Mutations in a nanobody designed against a Micromonosporaceae nucleotidyl transferase domain protein

The target was a polymerase nucleotidyl transferase domain-containing protein from Micromonosporaceae, or possibly one domain of it.

Target sequence: MTYAALLARAEADPDVVGVILSGSKARGTDGPHSDWDVHVVVREQTPRWTGSHTRELDTAVLTLAALADVSDRWARYAYRGAVVLLDRGGIAELVHAQATLSPAEVDPFVREELDGYINFVYRAAKSRRDGHHDLARLDELEAGPWFLWTLFALYGRVRPYNKYLRWELDNHPLPAPWTFERLVSTPSAVFTDLERLARSRGYGDVFDAWEDLDLLR

Starting nanobody (VHH, 124 residues): QVQLVESGGGLVQAGDSLRVSCAGSGFFSKMRAMGWFRQAPGKEREFVASITLYGGTNYADSVRGRFTISRDNAESMMYLQMNSLKPEDTAVYYCAAAKIRSRGGDGPEDYDYWGQGTQVTVSS

This is the structural model for those sequences.
């Protein structure tokens, strides 16, 4: 089934309440080999609509209730920069809710991710102090995802997939010093800047619960 | 010195619920990872559930949806609520704690402090 045929079929079926284009085609970052990534939103699960994965077209089928559910945080970035092609009631609002963190989501999420970041850069620093630079490098690699989740959550944003990180910053820059180059640097190198930001947002207690962070300063 | 003491084990019927508790002393509020492990006779100690200082949880697949881990840092308590118990859940349940967390918190080597265990027996 082609992209054009999929859209025509969805438009003709009243059980389809939404069609969403995501991925590189939606973001304008596509090349000659890019696939179409389409989400078909149905009111209720139906055998007429099932997901498919071809070389040219990836189709995800979900219910309206599944689109409203924000609990799968990793899946949410798919909706950032997405284009709503069909909206038979409330689809644009649900896409926006997926693509951003609500204020109620931010506080508990930042606390968990920030503590995880501190934990792994602290482990890396201890390994370096003890001369175990290979172990320190492994802990720096583990700290990276915690850093990115923390940083974007501090700005109320869902973390980009790695391949779209530059696109996200080109279109929706973060304030200094959070350039693309800074974000892909060694996670322990950003500790002082991240601490300053997090304390300014009221998360100083997460740092103060640690007995000794001098290795990181 | 950190000490961990489990309680609340016992004999129950399949389908029943039971809550086991872990009381901590010493540096309980400094434990960035806590967890429950279990050991049936003749088997290795296996991961059940873990919880981070700020409430991130992980569960073994065999208990996901049936068991709930929680902690009360102010009271130095950790809990495991076990619902829909099965005979295969029969084991000694151990609480464990670590000052520094590992990614999943699902290996016994990730933990520094252990309790003596509490027996849970589920009859058919």
């Amino acid at each position: 089934m082609t992209y054009a045929a999929l859209l025509a079929r969805a438009e003709a079926d009243p059980d389809v309440v939404g069609v969403i284009l995501s991925g590189s085609k939606a973001r304008g970052t596509d090349g000659p080999h890019s696939d179409w990534d389409v989400h078909v939103v149905v009111r209720e699960q139906t055998p007429r609509w099932t997901g498919s994965h071809t070389r040219e077209l990836d189709t995800a089928v979900l219910t309206l209730a599944a689109l409203a559910d924000v609990s799968d945080r990793w899946a949410r970035y798919a909706y950032r920069g997405a284009v709503v092609l069909l909206d038979r009631g409330g689809i644009a609002e649900l896409v926006h809710a997926q693509a951003t963190l609500s204020p109620a989501e931010v506080d508990p999420f930042v606390r968990e991710e920030l503590d995880g970041y501190i934990n792994f850069v602290y482990r890396a620093a201890k390994s370096r102090r003890d001369g175990h630079h290979d172990l320190a490098r492994l802990d720096e690699l583990e700290a990276g995802p915690w850093f990115l989740w923390t940083l974007f959550a501090l700005y109320g944003r869902v973390r980009p997939y790695n391949k779209y990180l530059r696109w996200e910053l080109d279109n929706h820059p973060l304030p200094a010093p959070w350039t693309f180059e800074r974000l892909v640097s060694t996670p322990s190198a950003v500790f002082t800047d991240l601490e300053r930001l997090a304390r300014s947002r009221g998360y100083g207690d997460v740092f103060d619960a640690w007995e000794d962070l001098d290795l990181l300063r | 010195q950190v000490q961990l003491v489990e309680s609340g084990g016992g004999l129950v019927q399949a389908g029943d619920s039971l809550r086991v508790s872990c009381a901590g002393s010493g540096f309980f509020s400094k434990m960035r990872a806590m967890g429950w492990f279990r050991q049936a006779p003749g088997k290795e100690r296996e991961f059940v559930a873990s919880i981070t200082l700020y409430g991130g949880t992980n569960y073994a697949d065999s208990v996901r949806g049936r068991f709930t881990i929680s902690r009360d840092n102010a009271e130095s308590m950790m809990y495991l609520q076990m619902n829909s118990l099965k005979p295969e859940d029969t084991a000694v349940y151990y609480c464990a704690a670590a000052k520094i967390r590992s990614r999943g918190g699902d290996g016994p080597e990730d933990y520094d402090y252990w309790g003596q265990g509490t027996q849970v027996t589920v009859s058919s």

The site was mostly helical, with the target's acidic Glu112 and Asp115 alongside Asn119, Tyr122, Arg123 and a loop bearing Trp210 and Glu211. Numbering is sequential along each chain and follows no antibody scheme. All structures and binding outcomes were computed rather than measured. Each variant carried mutations in the binder and was compared with the baseline, the best design up to that point.

The first variant made L53R in CDR2, where Leu53 had no consistent target contact. The mutation was predicted to weaken binding greatly. No reliable complex emerged, and the contacts did not explain why.

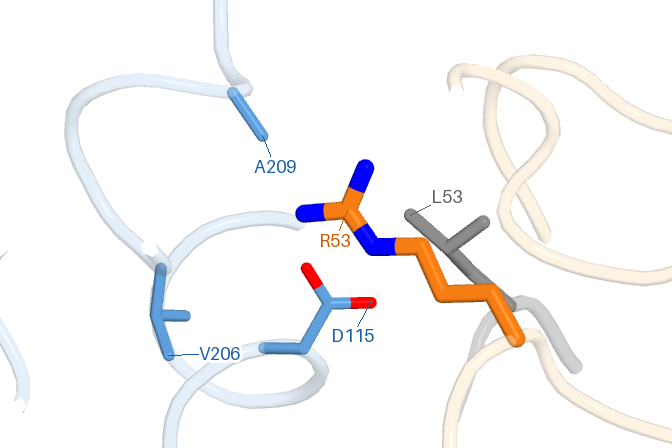
L53R is shown near target Asp115, Val206 and Ala209, with the old side chain gray, the new one orange and target residues blue. These views use one predicted model apiece and draw its polar contacts as dashes; only those that persist from model to model count as bonds in the text.

K30G+R32S changed CDR1, where Lys30 grazed target Glu211 and Arg32 formed a salt bridge with target Asp115 while resting against Trp210. Carrying both, the binder was predicted to bind far worse than the baseline. It could not be placed with confidence. Losing positive charge beside acidic target residues was a plausible cause, though the two mutations were not separated.

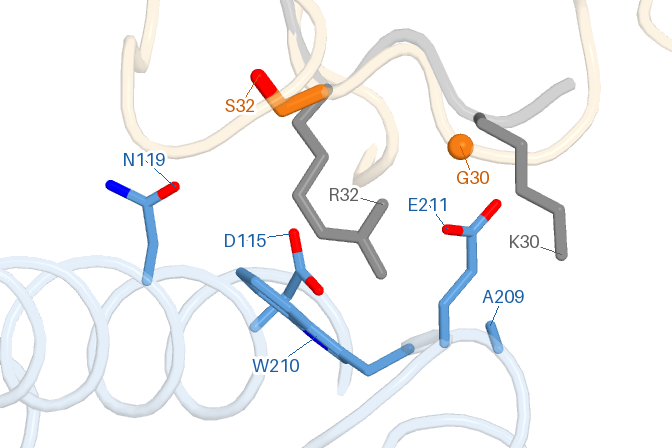
K30G+R32S is overlaid on the earlier pose, near target Asp115, Trp210 and Glu211.

G104Y replaced a CDR3 glycine that made no lasting contact with the target. Predicted binding went up, and the variant became the baseline. Tyr104 made no lasting contact either, so any benefit was probably indirect, perhaps through a less flexible loop.

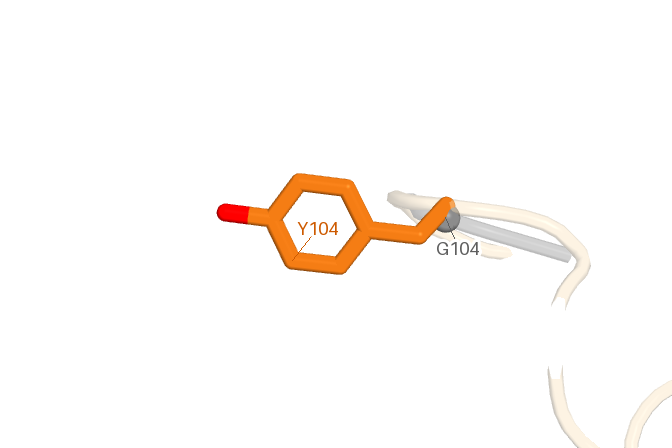
G104Y is shown with no target residue near enough to draw.

T52S+G107L changed Thr52 in CDR2, which lay against target Glu112 and hydrogen-bonded to it, and Gly107 in CDR3, which had no regular partner. The pair was predicted to be beneficial and was carried forward. Ser52 kept the hydrogen bond, suggesting that a hydroxyl sufficed, while Leu107 found no regular partner. Elsewhere, binder Tyr54 lost contact with target Val206, and binder Arg101 lost its salt bridge to Asp115. These changes did not explain the gain, and neither mutation could be credited alone.

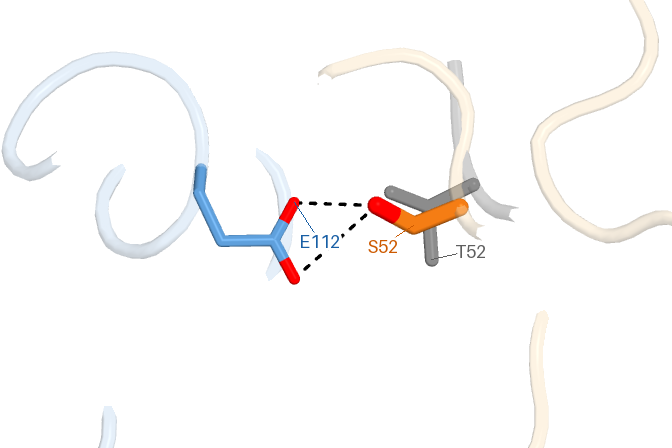
T52S is shown beside target Glu112.

R101N+R103K changed two CDR3 arginines. Arg101 formed a salt bridge with target Glu112, made backbone hydrogen bonds to Asn119 and Arg123, and leaned on Asn119 and Trp146. Arg103 by now lay against target Glu142 in a salt bridge. Per the model, the pair probably impaired recognition severely. No dependable pose was found. Lysine keeps a positive charge whereas asparagine is short and neutral, so R101N was the likelier cause, though it was not isolated.

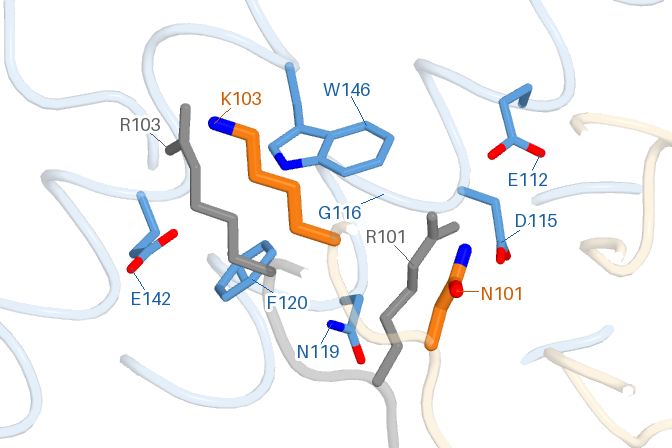
R101N+R103K is shown with target Glu112, Asp115, Asn119, Glu142 and Trp146.

K30Y+R101S replaced Lys30, now salt-bridged to target Glu211, and Arg101, with its contacts to target Glu112, Asn119, Arg123 and Trp146. The variant was expected to come out far behind the baseline if tested. Its position on the target was uncertain. Serine cannot match arginine's reach or charge, which fitted the previous result, but losing the lysine's salt bridge may also have mattered.

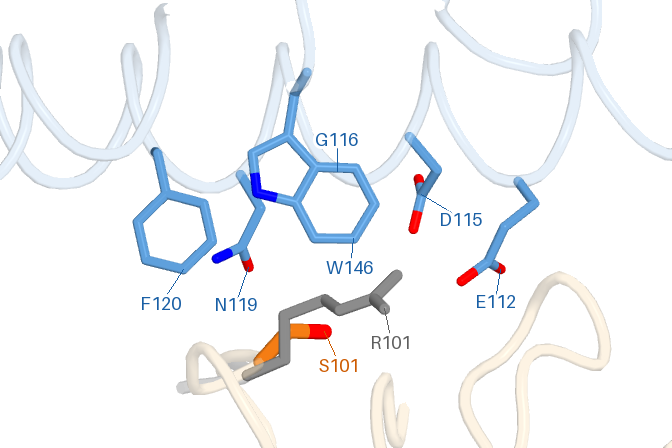
R101S is overlaid on the earlier pose, among target Glu112, Asp115, Asn119 and Trp146.

R32V+R103K altered Arg32, the partner of target Asp115 and Trp210, and Arg103, the partner of target Glu142. Together they were predicted to weaken binding greatly. No convincing complex formed in the model. Valine cannot make a salt bridge with Asp115, a likely cost, although the shorter lysine at 103 could have contributed.

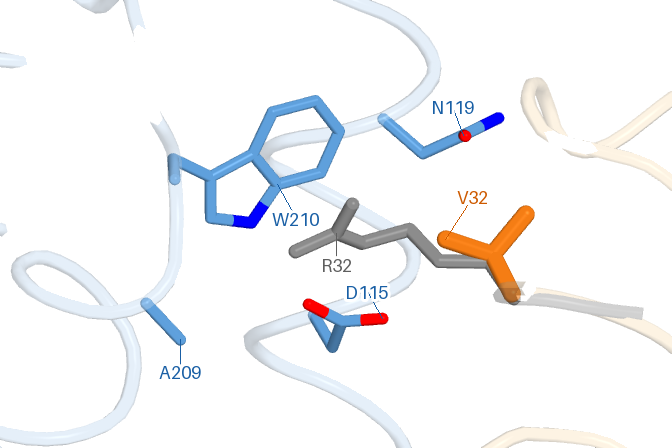
R32V is overlaid on the earlier pose, near target Asp115, Asn119 and Trp210.

G56S added a small side chain in CDR2, where Gly56 brushed target Glu112. Carrying it, the binder was predicted to bind worse than the baseline. Ser56 pressed against Glu112, but binder Arg103 lost its packing against target Glu142. The added bulk may have shifted the binder enough to loosen the fit elsewhere.

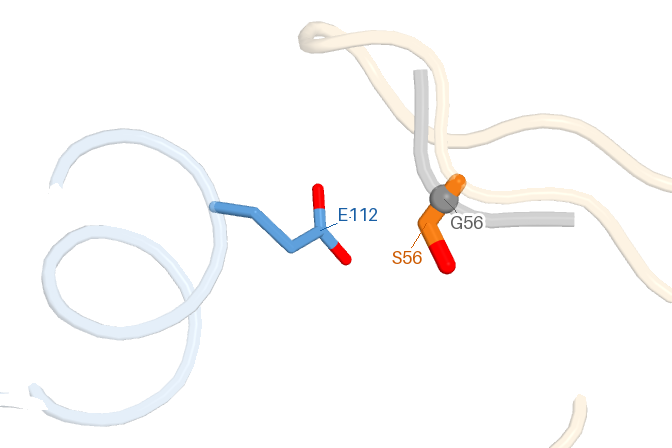
G56S is shown beside target Glu112.

I100V shortened Ile100 in CDR3, which nestled against target Tyr122, Arg123 and Trp210. Predicted binding went down. Val100 only skimmed Asn119 and Arg123 and no longer reached the aromatic rings. With one carbon fewer, it probably left this largely hydrophobic patch underfilled.

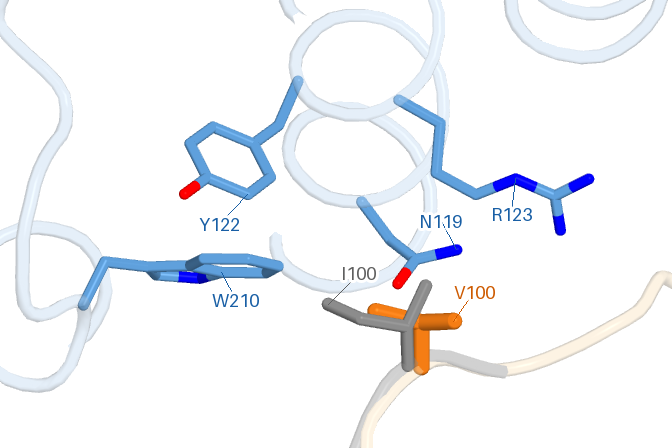
I100V is shown with target Asn119, Tyr122, Arg123 and Trp210.

G55L+G56S replaced adjacent CDR2 glycines, both in light contact with target Glu112. The pair was predicted to be highly detrimental. No trustworthy pose remained. Because G56S alone had cost less, the leucine apparently added to the damage, perhaps by crowding Glu112 or straining a turn that needed glycine.

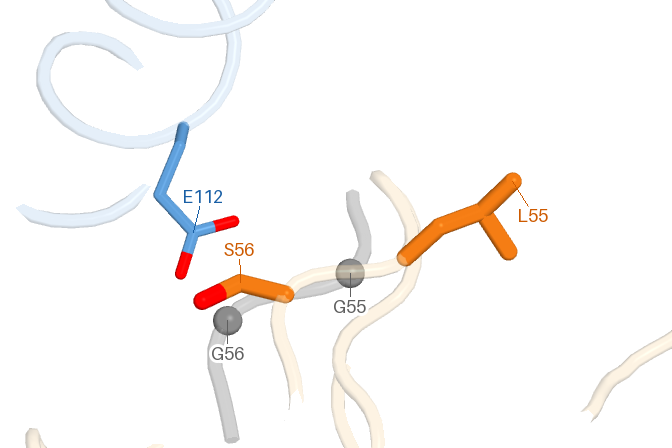
G55L+G56S is shown beside target Glu112.

I100L exchanged Ile100, still against target Tyr122, Arg123 and Trp210, for its isomer. Per the model, this probably enhanced recognition, and the variant became the baseline. Leu100 kept those contacts and added target Asn119. Leucine branches farther from the backbone than isoleucine or valine, so it likely placed its bulk where the patch had room.

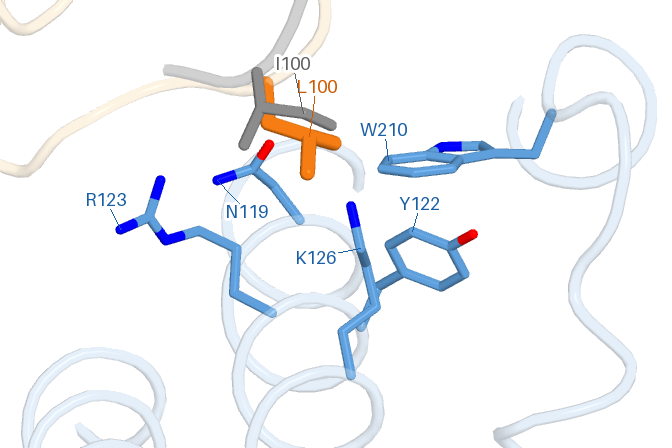
I100L is shown with target Asn119, Tyr122, Arg123, Lys126 and Trp210.

R32P put proline in place of the arginine that paired with target Asp115 and lay on Trp210. It was expected to finish far behind the baseline. The model settled on no clear binding mode. Proline removed the charge and the long side chain, and may also have distorted CDR1.

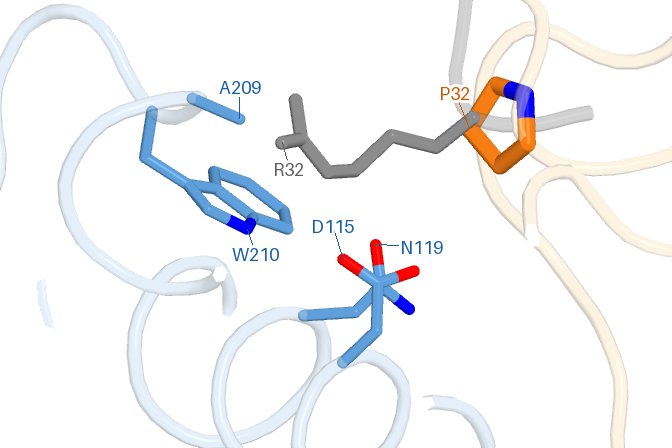
R32P is shown near target Asp115, Asn119, Ala209 and Trp210.

Y54R replaced the CDR2 tyrosine that rested on target Arg111, Glu112, Asp115 and, once again, Val206. The mutation was predicted to weaken binding. Arg54 still lay against Glu112, Asp115 and Val206, and binder Lys30 gained packing against target Glu211, but the new positive charge sat close to target Arg111. That repulsion, with the loss of the ring, probably outweighed any attraction to the nearby acids.

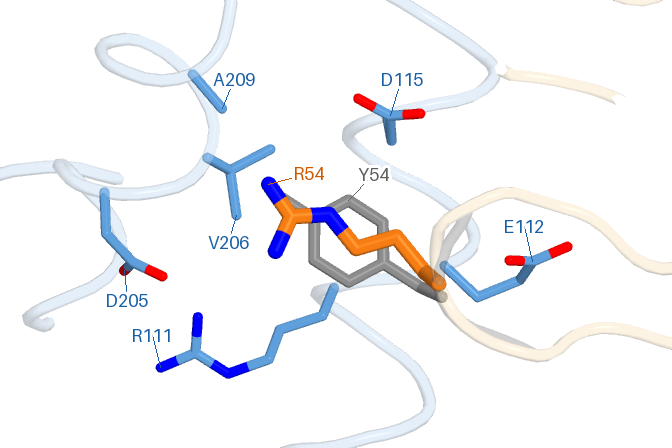
Y54R is shown with target Arg111, Glu112, Asp115 and Val206.

R32F placed an aromatic ring where Arg32 met target Asp115 and Trp210. Carrying it, the binder was predicted to bind far worse than the baseline. No reliable pose emerged. Phenylalanine could in principle stack on tryptophan, so bulk alone seemed insufficient. Like serine, valine and proline here, it lacked a charge to pair with Asp115.

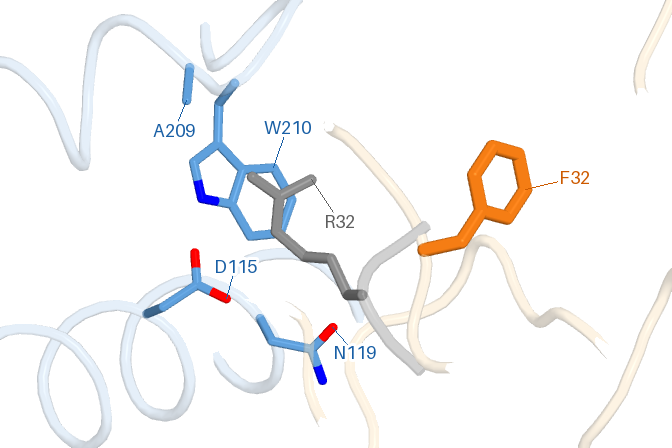
R32F is overlaid on the earlier pose, near target Asp115, Asn119 and Trp210.

S52K replaced the serine that hydrogen-bonded to target Glu112. Predicted binding went down. Lys52 only grazed Glu112, although binder Arg101 gained a hydrogen bond to that residue's backbone and recovered its salt bridge with target Asp115. Despite its complementary charge, lysine was probably too long for a spot that serine and threonine had both fitted.

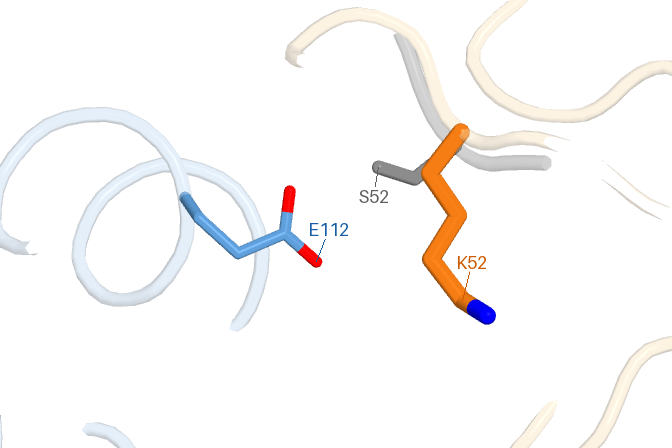
S52K is shown beside target Glu112.

The best design overall carried T52S+I100L+G104Y+G107L. It was predicted to bind far better than the starting nanobody, with a confidently modelled interface.

Final sequence: QVQLVESGGGLVQAGDSLRVSCAGSGFFSKMRAMGWFRQAPGKEREFVASISLYGGTNYADSVRGRFTISRDNAESMMYLQMNSLKPEDTAVYYCAAAKLRSRYGDLPEDYDYWGQGTQVTVSS

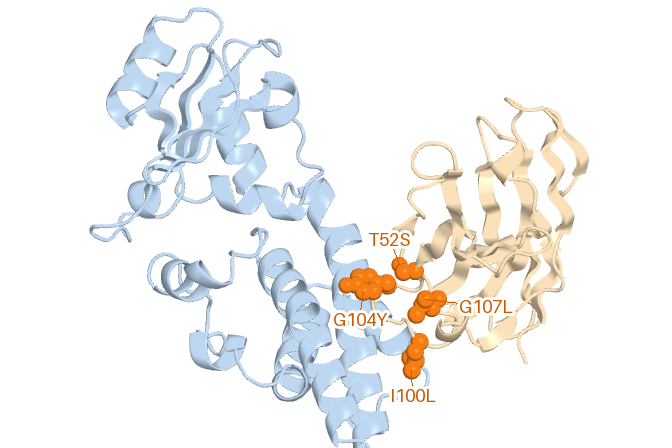
The final complex is shown with the target pale blue, the binder pale orange and the side chains that differ from the start as orange spheres.

For this target, the predictions favored long, positively charged binder side chains facing its acids: Lys30 at Glu211, Arg32 at Asp115, Arg101 at Glu112 and Arg103 at Glu142. The evidence was firmest for Arg32, since the others were changed only in pairs. They also favored leucine at 100 against target Tyr122 and Trp210, tyrosine at 54 beside target Arg111, and a small hydroxyl side chain at 52 for target Glu112. Binder Tyr104 appeared to help without a persistent contact. The predictions argued against neutral replacements at 32 or 101, a smaller side chain at 100, added bulk at glycines 55 and 56, and new positive charges at 52, 53 or 54, however acidic the neighboring surface looked.